# Side-chain swaps in a nanobody against a putative monooxygenase

The target is a putative monooxygenase from Roseisalinus antarcticus.

Target sequence: MEQPVEQRLVAKITAVPGKEAELGQMLTRLVTDTRSEEGCLRYDLYQDPDDAGTWIFVENWASYEIWQKHVNGPGFQAFKKAIVGIAATGPYKFDDFA

Starting nanobody, numbered sequentially along the chain: QVQLVESGGGLVQAGGSLRLSCAASGSVSVFISMGWYRQAPGKQRELVATIESGGRTNYADSVKGRFTISRDNAKNTVYLQMNSLKPEDTAVYYCRHVGIYDGRLRGYWGQGTQVTVSS

The predicted pose of the binder on its target:
């Protein structure tokens, strides 16, 4: 095997109406913590231009295994629990065609 | 930057069909979604259908079962097949392309194509 395959993905998350500011603060903290993880090459947060309560993540990870470690890691799992009642949908992943 | 070229609008009788096309050209670093919105005179622009980079689709309730969005990745073109058209579908239909451009998430609009459904 020559090299691990870089993982490139896009994810979306939408706030419960009225929870937009709270979700935004939690997402900003998630970005900061996640960017410090080994093998995180890109972890960028954008607000959806068509919906102020929706955010888009653009993520690059050094390998699929490193991405799995992030998703199954205590930081991300704690985040998933914390957003119950704050996020209406997501986070959900869809592949990046680029 | 992205350039959007819309086509396929026109006049059709109720119950008829039209197929809209929107070809996107130019460079985008990360494709997020493409879709269609519509605006009737005196009304707010409303979502009709979207297709995300991973293939997930979403439809307005008013068009579910009648309209189908699809994308030809090789041509970077999104289509809207509109069946069982009603006078209420009369509007200018706008293509929307959302992606990462120059480090920012941006959406671009087409100039619009008129769809008129007569009774």

Every structure and binding effect described here is a computed prediction rather than a measurement.

## Trial 1: p.Ile100Arg + p.Gly103Arg

In CDR3, Ile100 rests on target Tyr46 and Val58, while Gly103 just grazes that tyrosine. With arginine at both positions, the variant heavily underperforms the starting design, our baseline, in silico. No reliable pose emerges. A long, charged side chain probably suits this hydrophobic strand surface poorly, though either swap could be responsible.

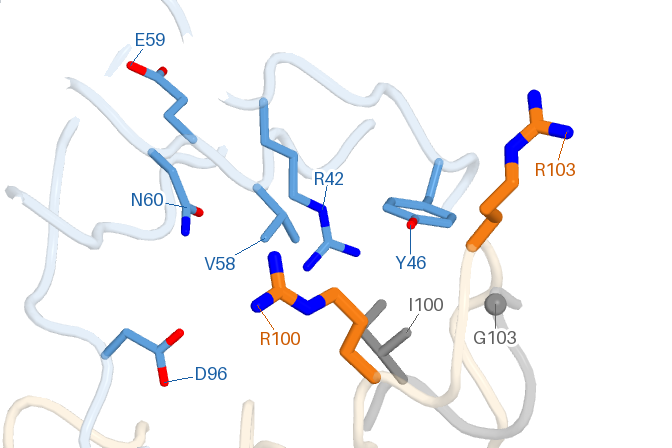
Close-up of p.Ile100Arg + p.Gly103Arg laid onto the baseline pose, with old side chains gray, new ones orange and target residues, including Arg42, Tyr46 and Val58, blue. The close-ups each come from a single predicted structure, whose polar contacts are dashed; only those that persist from model to model count as bonds in the text.

## Trial 2: p.Leu105Trp

Leu105 in CDR3 lies against target Tyr46, Pro49 and Ile56. Tryptophan comes out level in the prediction, so leucine stays. The indole keeps those partners and adds target Gln47, Asp48 and Trp55, while binder Val30 reaches target Val58. However, binder Ile32, Val98 and Ile100 each give up some packing, which may cancel the gain.

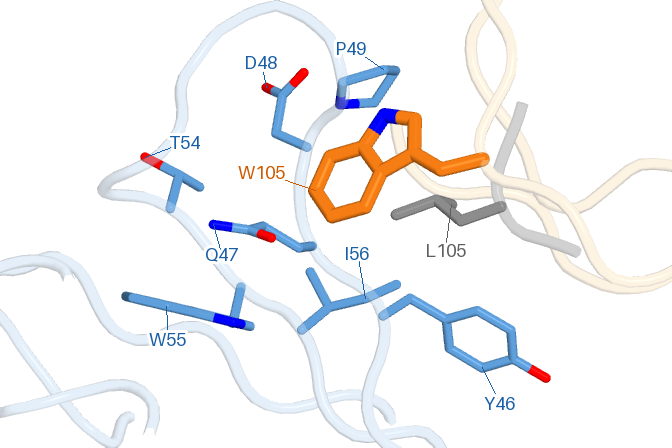
The p.Leu105Trp swap beside target Tyr46 through Pro49, Trp55 and Ile56.

## Trial 3: p.Arg104Lys + p.Arg106Asn

These CDR3 arginines only brush the target, Arg104 at Tyr46 and Arg106 at Pro49. Swapping both makes no appreciable difference in silico, and the baseline stands. Lysine and asparagine remain just as peripheral, suggesting that neither position contributes much.

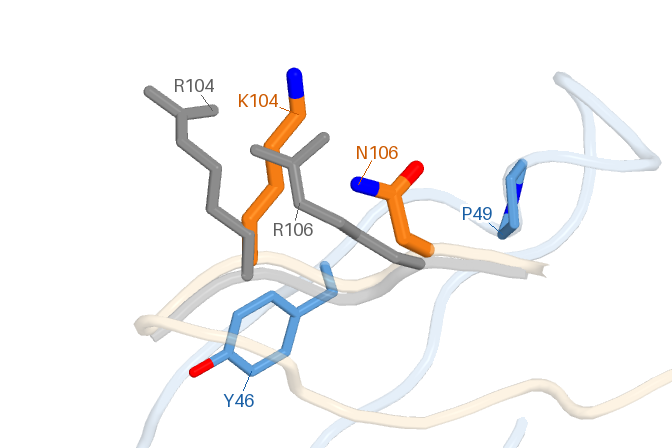
The swaps p.Arg104Lys + p.Arg106Asn with target Tyr46 and Pro49.

## Trial 4: p.Arg96Phe

Arg96, at the base of CDR3, forms a salt bridge with target Asp50. Phenylalanine comes out far behind in the prediction. The complex cannot be placed with confidence, plausibly because a neutral ring offers the carboxylate neither a countercharge nor a hydrogen bond.

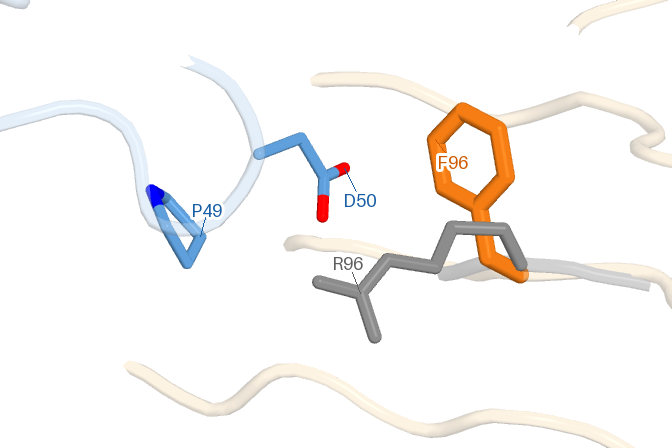
The p.Arg96Phe swap superimposed on the baseline pose, near target Pro49 and Asp50.

## Trial 5: p.Ile32Leu + p.Gly54Gln

Ile32 in CDR1 sits on target Val10 and Ile56; Gly54 in CDR2 skims target Phe94, Asp95 and Phe97. The pair of swaps underperforms in silico, leaving no trustworthy pose to inspect. Leucine's different branching might fit the strands less well, or glutamine might crowd a turn that suits glycine.

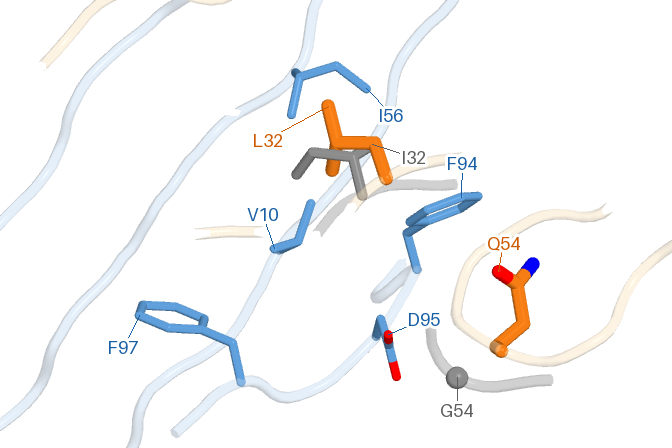
The swaps p.Ile32Leu + p.Gly54Gln among target Val10, Ile56, Phe94, Asp95 and Phe97.

## Trial 6: p.Glu52Ser + p.Ser53Asp

In CDR2, Glu52 makes a salt bridge to target Lys12, hydrogen-bonds to target Tyr92 and leans on target Phe94. Its neighbour Ser53 contacts target Phe97. In the prediction this variant comes out behind, and its pose is uncertain. Serine is probably too short to replace glutamate, and an acid one position along apparently does not compensate, although the swaps are not tested separately.

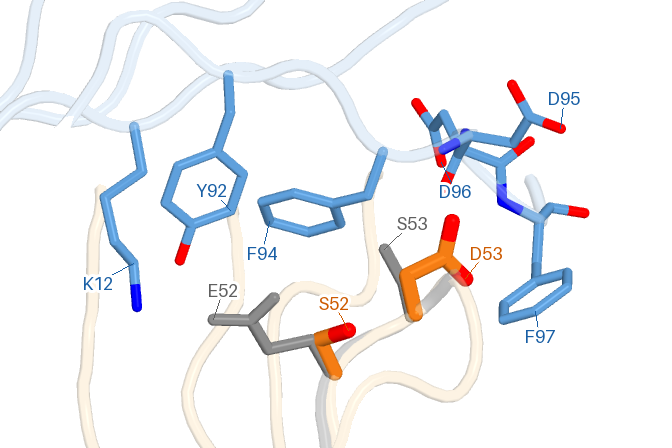
The swaps p.Glu52Ser + p.Ser53Asp overlaid on the baseline pose, with target Lys12, Tyr92, Phe94 and Phe97.

## Trial 7: p.Val98Leu

Val98 in CDR3 touches target Pro49. Leucine outperforms it by a wide margin in silico and enters the baseline. The longer side chain now lies against target Asp48. Binder Arg96 gains a salt bridge to that same aspartate, and framework Trp109 both contacts and hydrogen-bonds to target Asp50. Much of the benefit may therefore be indirect, with leucine seating the acidic loop where other binder residues can engage it.

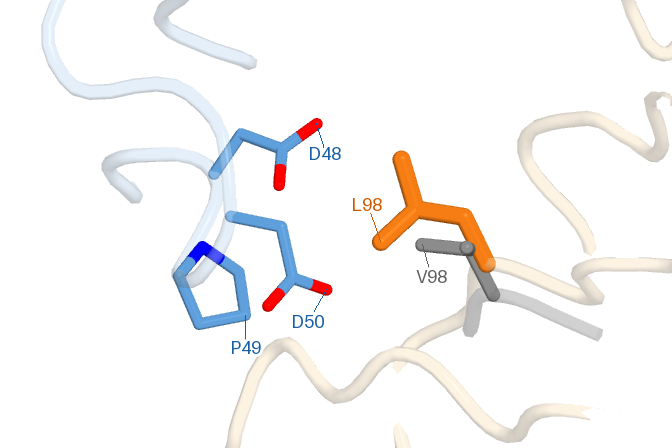
The p.Val98Leu swap next to target Asp48, Pro49 and Asp50.

## Trial 8: p.Arg106Trp

Binder Arg106 still makes only glancing contact with target Pro49. The tryptophan variant roughly matches the baseline in silico and is not kept. Even this large ring hardly reaches the proline, consistent with a side chain that points mostly away from the target.

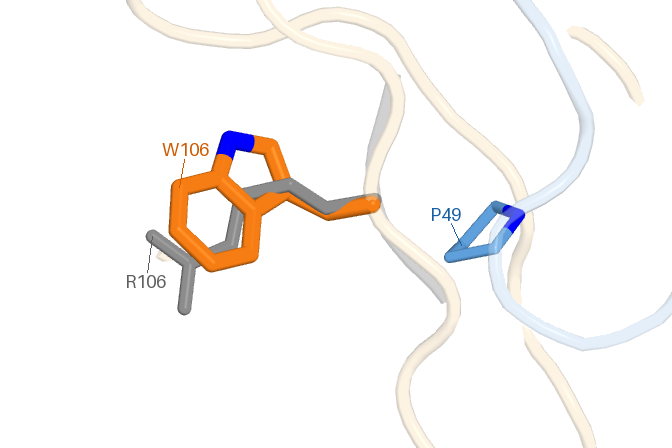
The p.Arg106Trp swap with target Pro49.

## Trial 9: p.Gly107Arg

Gly107 in CDR3 lies just within reach of target Pro49 and Asp50. Arginine here puts the design far behind in the prediction. It does form a salt bridge with Asp50, but the pose moves. Binder Trp109 loses its hydrogen bond to that aspartate, and binder Leu98 and Glu52 lose their packing against target Asp48 and Tyr92, respectively. Making room for the side chain seems to cost more than the new charge pair returns.

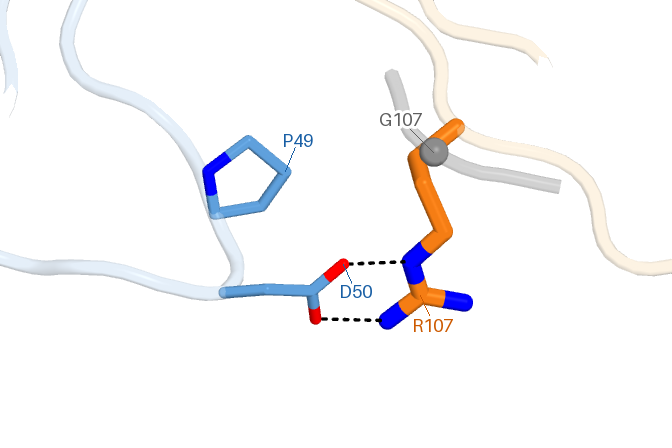
The p.Gly107Arg swap beside target Pro49 and Asp50.

## Trial 10: p.Arg96Phe + p.Gly107Tyr

Binder Arg96 now bridges target Asp48 and Asp50, with binder Gly107 at the fringe of the same loop. Making both aromatic greatly underperforms in silico. Tyr107 hydrogen-bonds to target Asp48 and covers the loop through Asp50, but Phe96 finds no stable partner. The nanobody shifts again, separating its Glu52 from target Tyr92 and its Leu98 from target Asp48. Lost charge and added bulk probably both contribute.

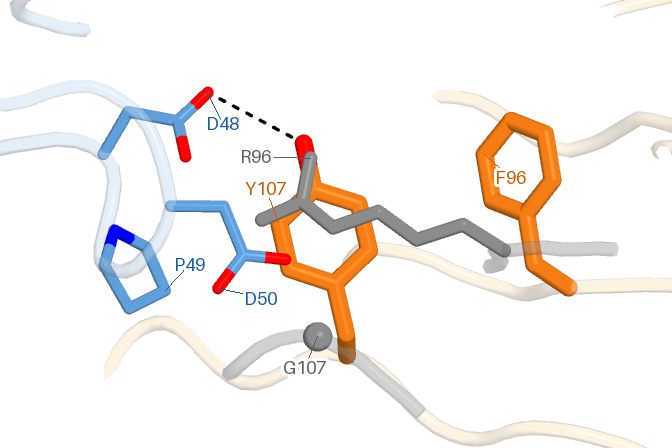
The swaps p.Arg96Phe + p.Gly107Tyr around target Asp48, Pro49 and Asp50.

## Trial 11: p.Val30Ile

Val30 in CDR1 scarcely reaches target Arg8 and Val10. Isoleucine comes out ahead in the prediction and is carried forward with Leu98. It settles against target Val58 and Phe97, although binder Ile32 loses contact with target Val10. The extra carbon likely lets a loosely engaged residue reach this hydrophobic patch.

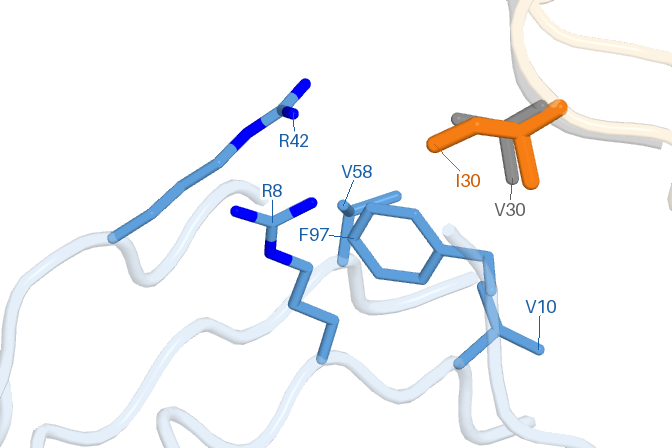
The p.Val30Ile swap with target Arg8, Val10, Val58 and Phe97.

## Trial 12: p.Ile30Phe + p.Glu52Asn

Binder Ile30 contacts target Val58 and Phe97, while binder Glu52 engages target Lys12, Tyr92 and Phe94. Together the swaps underperform severely in silico. Phe30 keeps its predecessor's partners and adds target Val10, but Asn52 retains only Phe94. Binder Ser53, Arg56 and Leu98 also lose packing. Removing the salt bridge and hydrogen bond at position 52 is a plausible cause, but the bulkier ring could matter too.

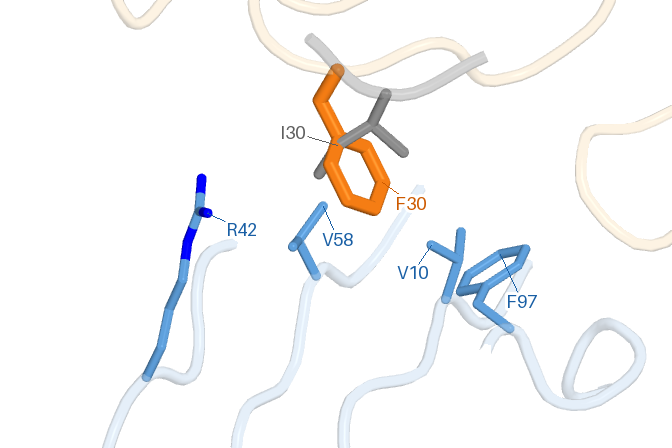
The p.Ile30Phe swap among target Val10, Arg42, Val58 and Phe97.

## Trial 13: p.Ile32Met

In the current baseline, binder Ile32 nestles against target Ile56 and Phe94. The prediction puts methionine far behind. It trades those partners for target Val10, while binder Ile30 leaves target Val58 and binder Glu52 lets go of target Tyr92. The compact, beta-branched shape of isoleucine may help hold the surrounding contacts in place, which would also fit the leucine-containing variant of trial 5.

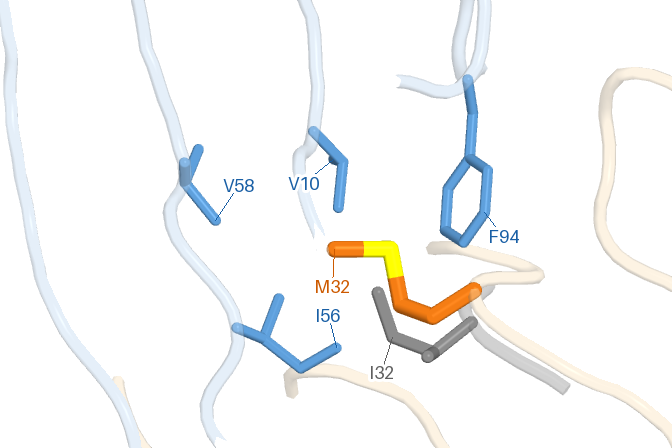
The p.Ile32Met swap with target Val10, Ile56, Val58 and Phe94.

## Trial 14: p.Ser33Gly + p.Asn58Leu

Ser33 in CDR1 has no lasting contact with the target, and Asn58 in CDR2 only grazes target Lys12. This combination outperforms the baseline in silico, and both swaps are adopted. Neither new residue holds a target contact, though binder Ile32 regains target Val10. Glycine might let its neighbour settle, but the contacts do not really explain the gain, and neither swap can be credited alone.

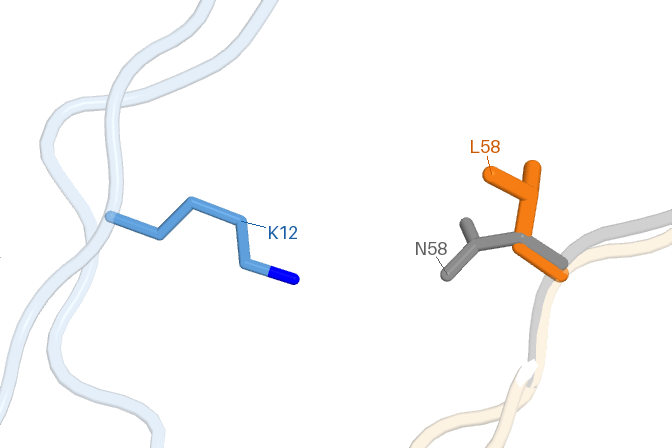
The p.Asn58Leu swap with target Lys12.

## Trial 15: p.Ser53Trp + p.Arg96Lys

Binder Ser53 now touches and hydrogen-bonds to target Asp95, and binder Arg96 pairs with target Asp48 and Asp50. The double swap comes out far behind in the prediction. Lys96 preserves the salt bridges and binder Leu105 gains contact with target Asp48, while Trp53 abandons Asp95 for target Phe94 and Asp96. The lost hydrogen bond is a reasonable suspect, although lysine may also be an imperfect substitute for arginine's broad guanidinium group.

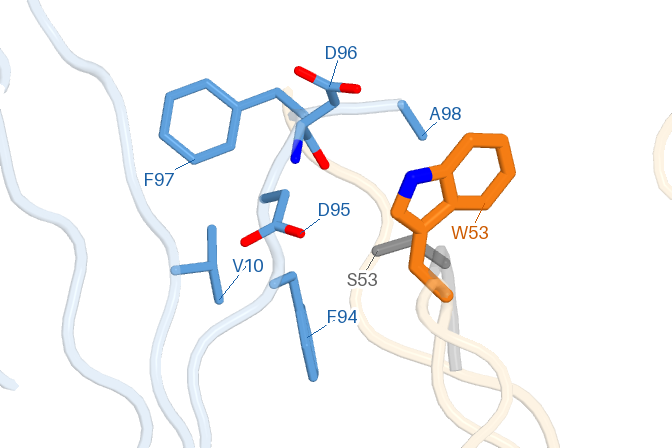
The p.Ser53Trp swap near target Phe94, Asp95, Asp96 and Phe97.

## Trial 16: p.Ile30Phe

Binder Ile30, lying on target Val58 and Phe97, is now swapped on its own. Phenylalanine strongly underperforms in silico. The ring contacts target Val10 and Phe97, while binder Ile32, Ser53 and Ile100 lose their packing against target Val10, Asp95 and Val58, respectively. It appears too bulky to fit without disturbing other contacts, so the loss in trial 12 cannot simply be assigned to Asn52.

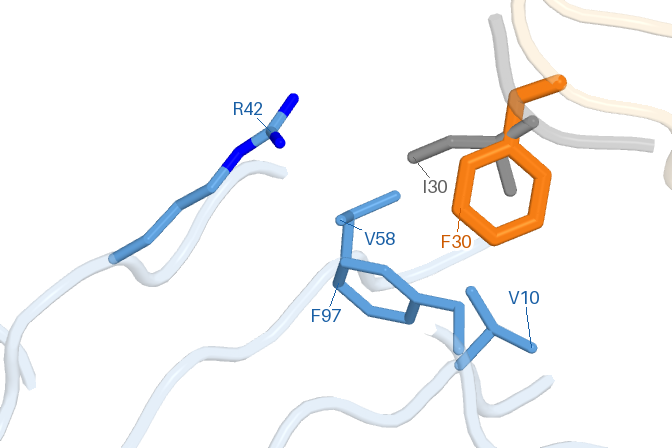
The p.Ile30Phe swap alone, with target Val10, Arg42, Val58 and Phe97.

## The resulting design and what the target wants

The best design carries p.Val30Ile + p.Ser33Gly + p.Asn58Leu + p.Val98Leu. It comes out far ahead of the starting nanobody in the prediction, with a confidently modelled interface.

Final sequence: QVQLVESGGGLVQAGGSLRLSCAASGSVSIFIGMGWYRQAPGKQRELVATIESGGRTLYADSVKGRFTISRDNAKNTVYLQMNSLKPEDTAVYYCRHLGIYDGRLRGYWGQGTQVTVSS

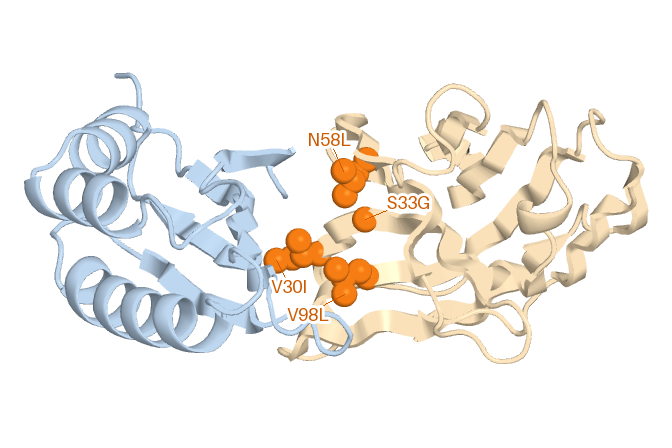
The whole final complex, with the target pale blue, the binder pale orange and side chains that differ from the start as orange spheres.

On the target's hydrophobic surface, the predictions favor medium-sized aliphatic side chains. Binder Ile30 covers target Val58 and Phe97, and binder Ile32 covers target Val10, Ile56 and Phe94. From CDR3, Ile100 and Leu105 flank target Tyr46.

Around that core, they favor complementary polar groups. The target's acidic Asp48–Asp50 loop is best served by binder Arg96, supported by Leu98 and the hydrogen bond from Trp109. In CDR2, Glu52 supplies a carboxylate for target Lys12 and Tyr92, Arg56 rests on that tyrosine, and the small, polar Ser53 meets target Asp95. The evidence for keeping Glu52 and Ser53 comes only from paired swaps, as does the evidence for adding Gly33 and Leu58.

The predictions argue against an aromatic ring at binder position 30 or 96, methionine at 32 and a large side chain in place of Gly107. The swaps tried at 104 and 106, and tryptophan at 105, bring no clear benefit. Above all, a new contact has to be weighed against the existing ones it displaces.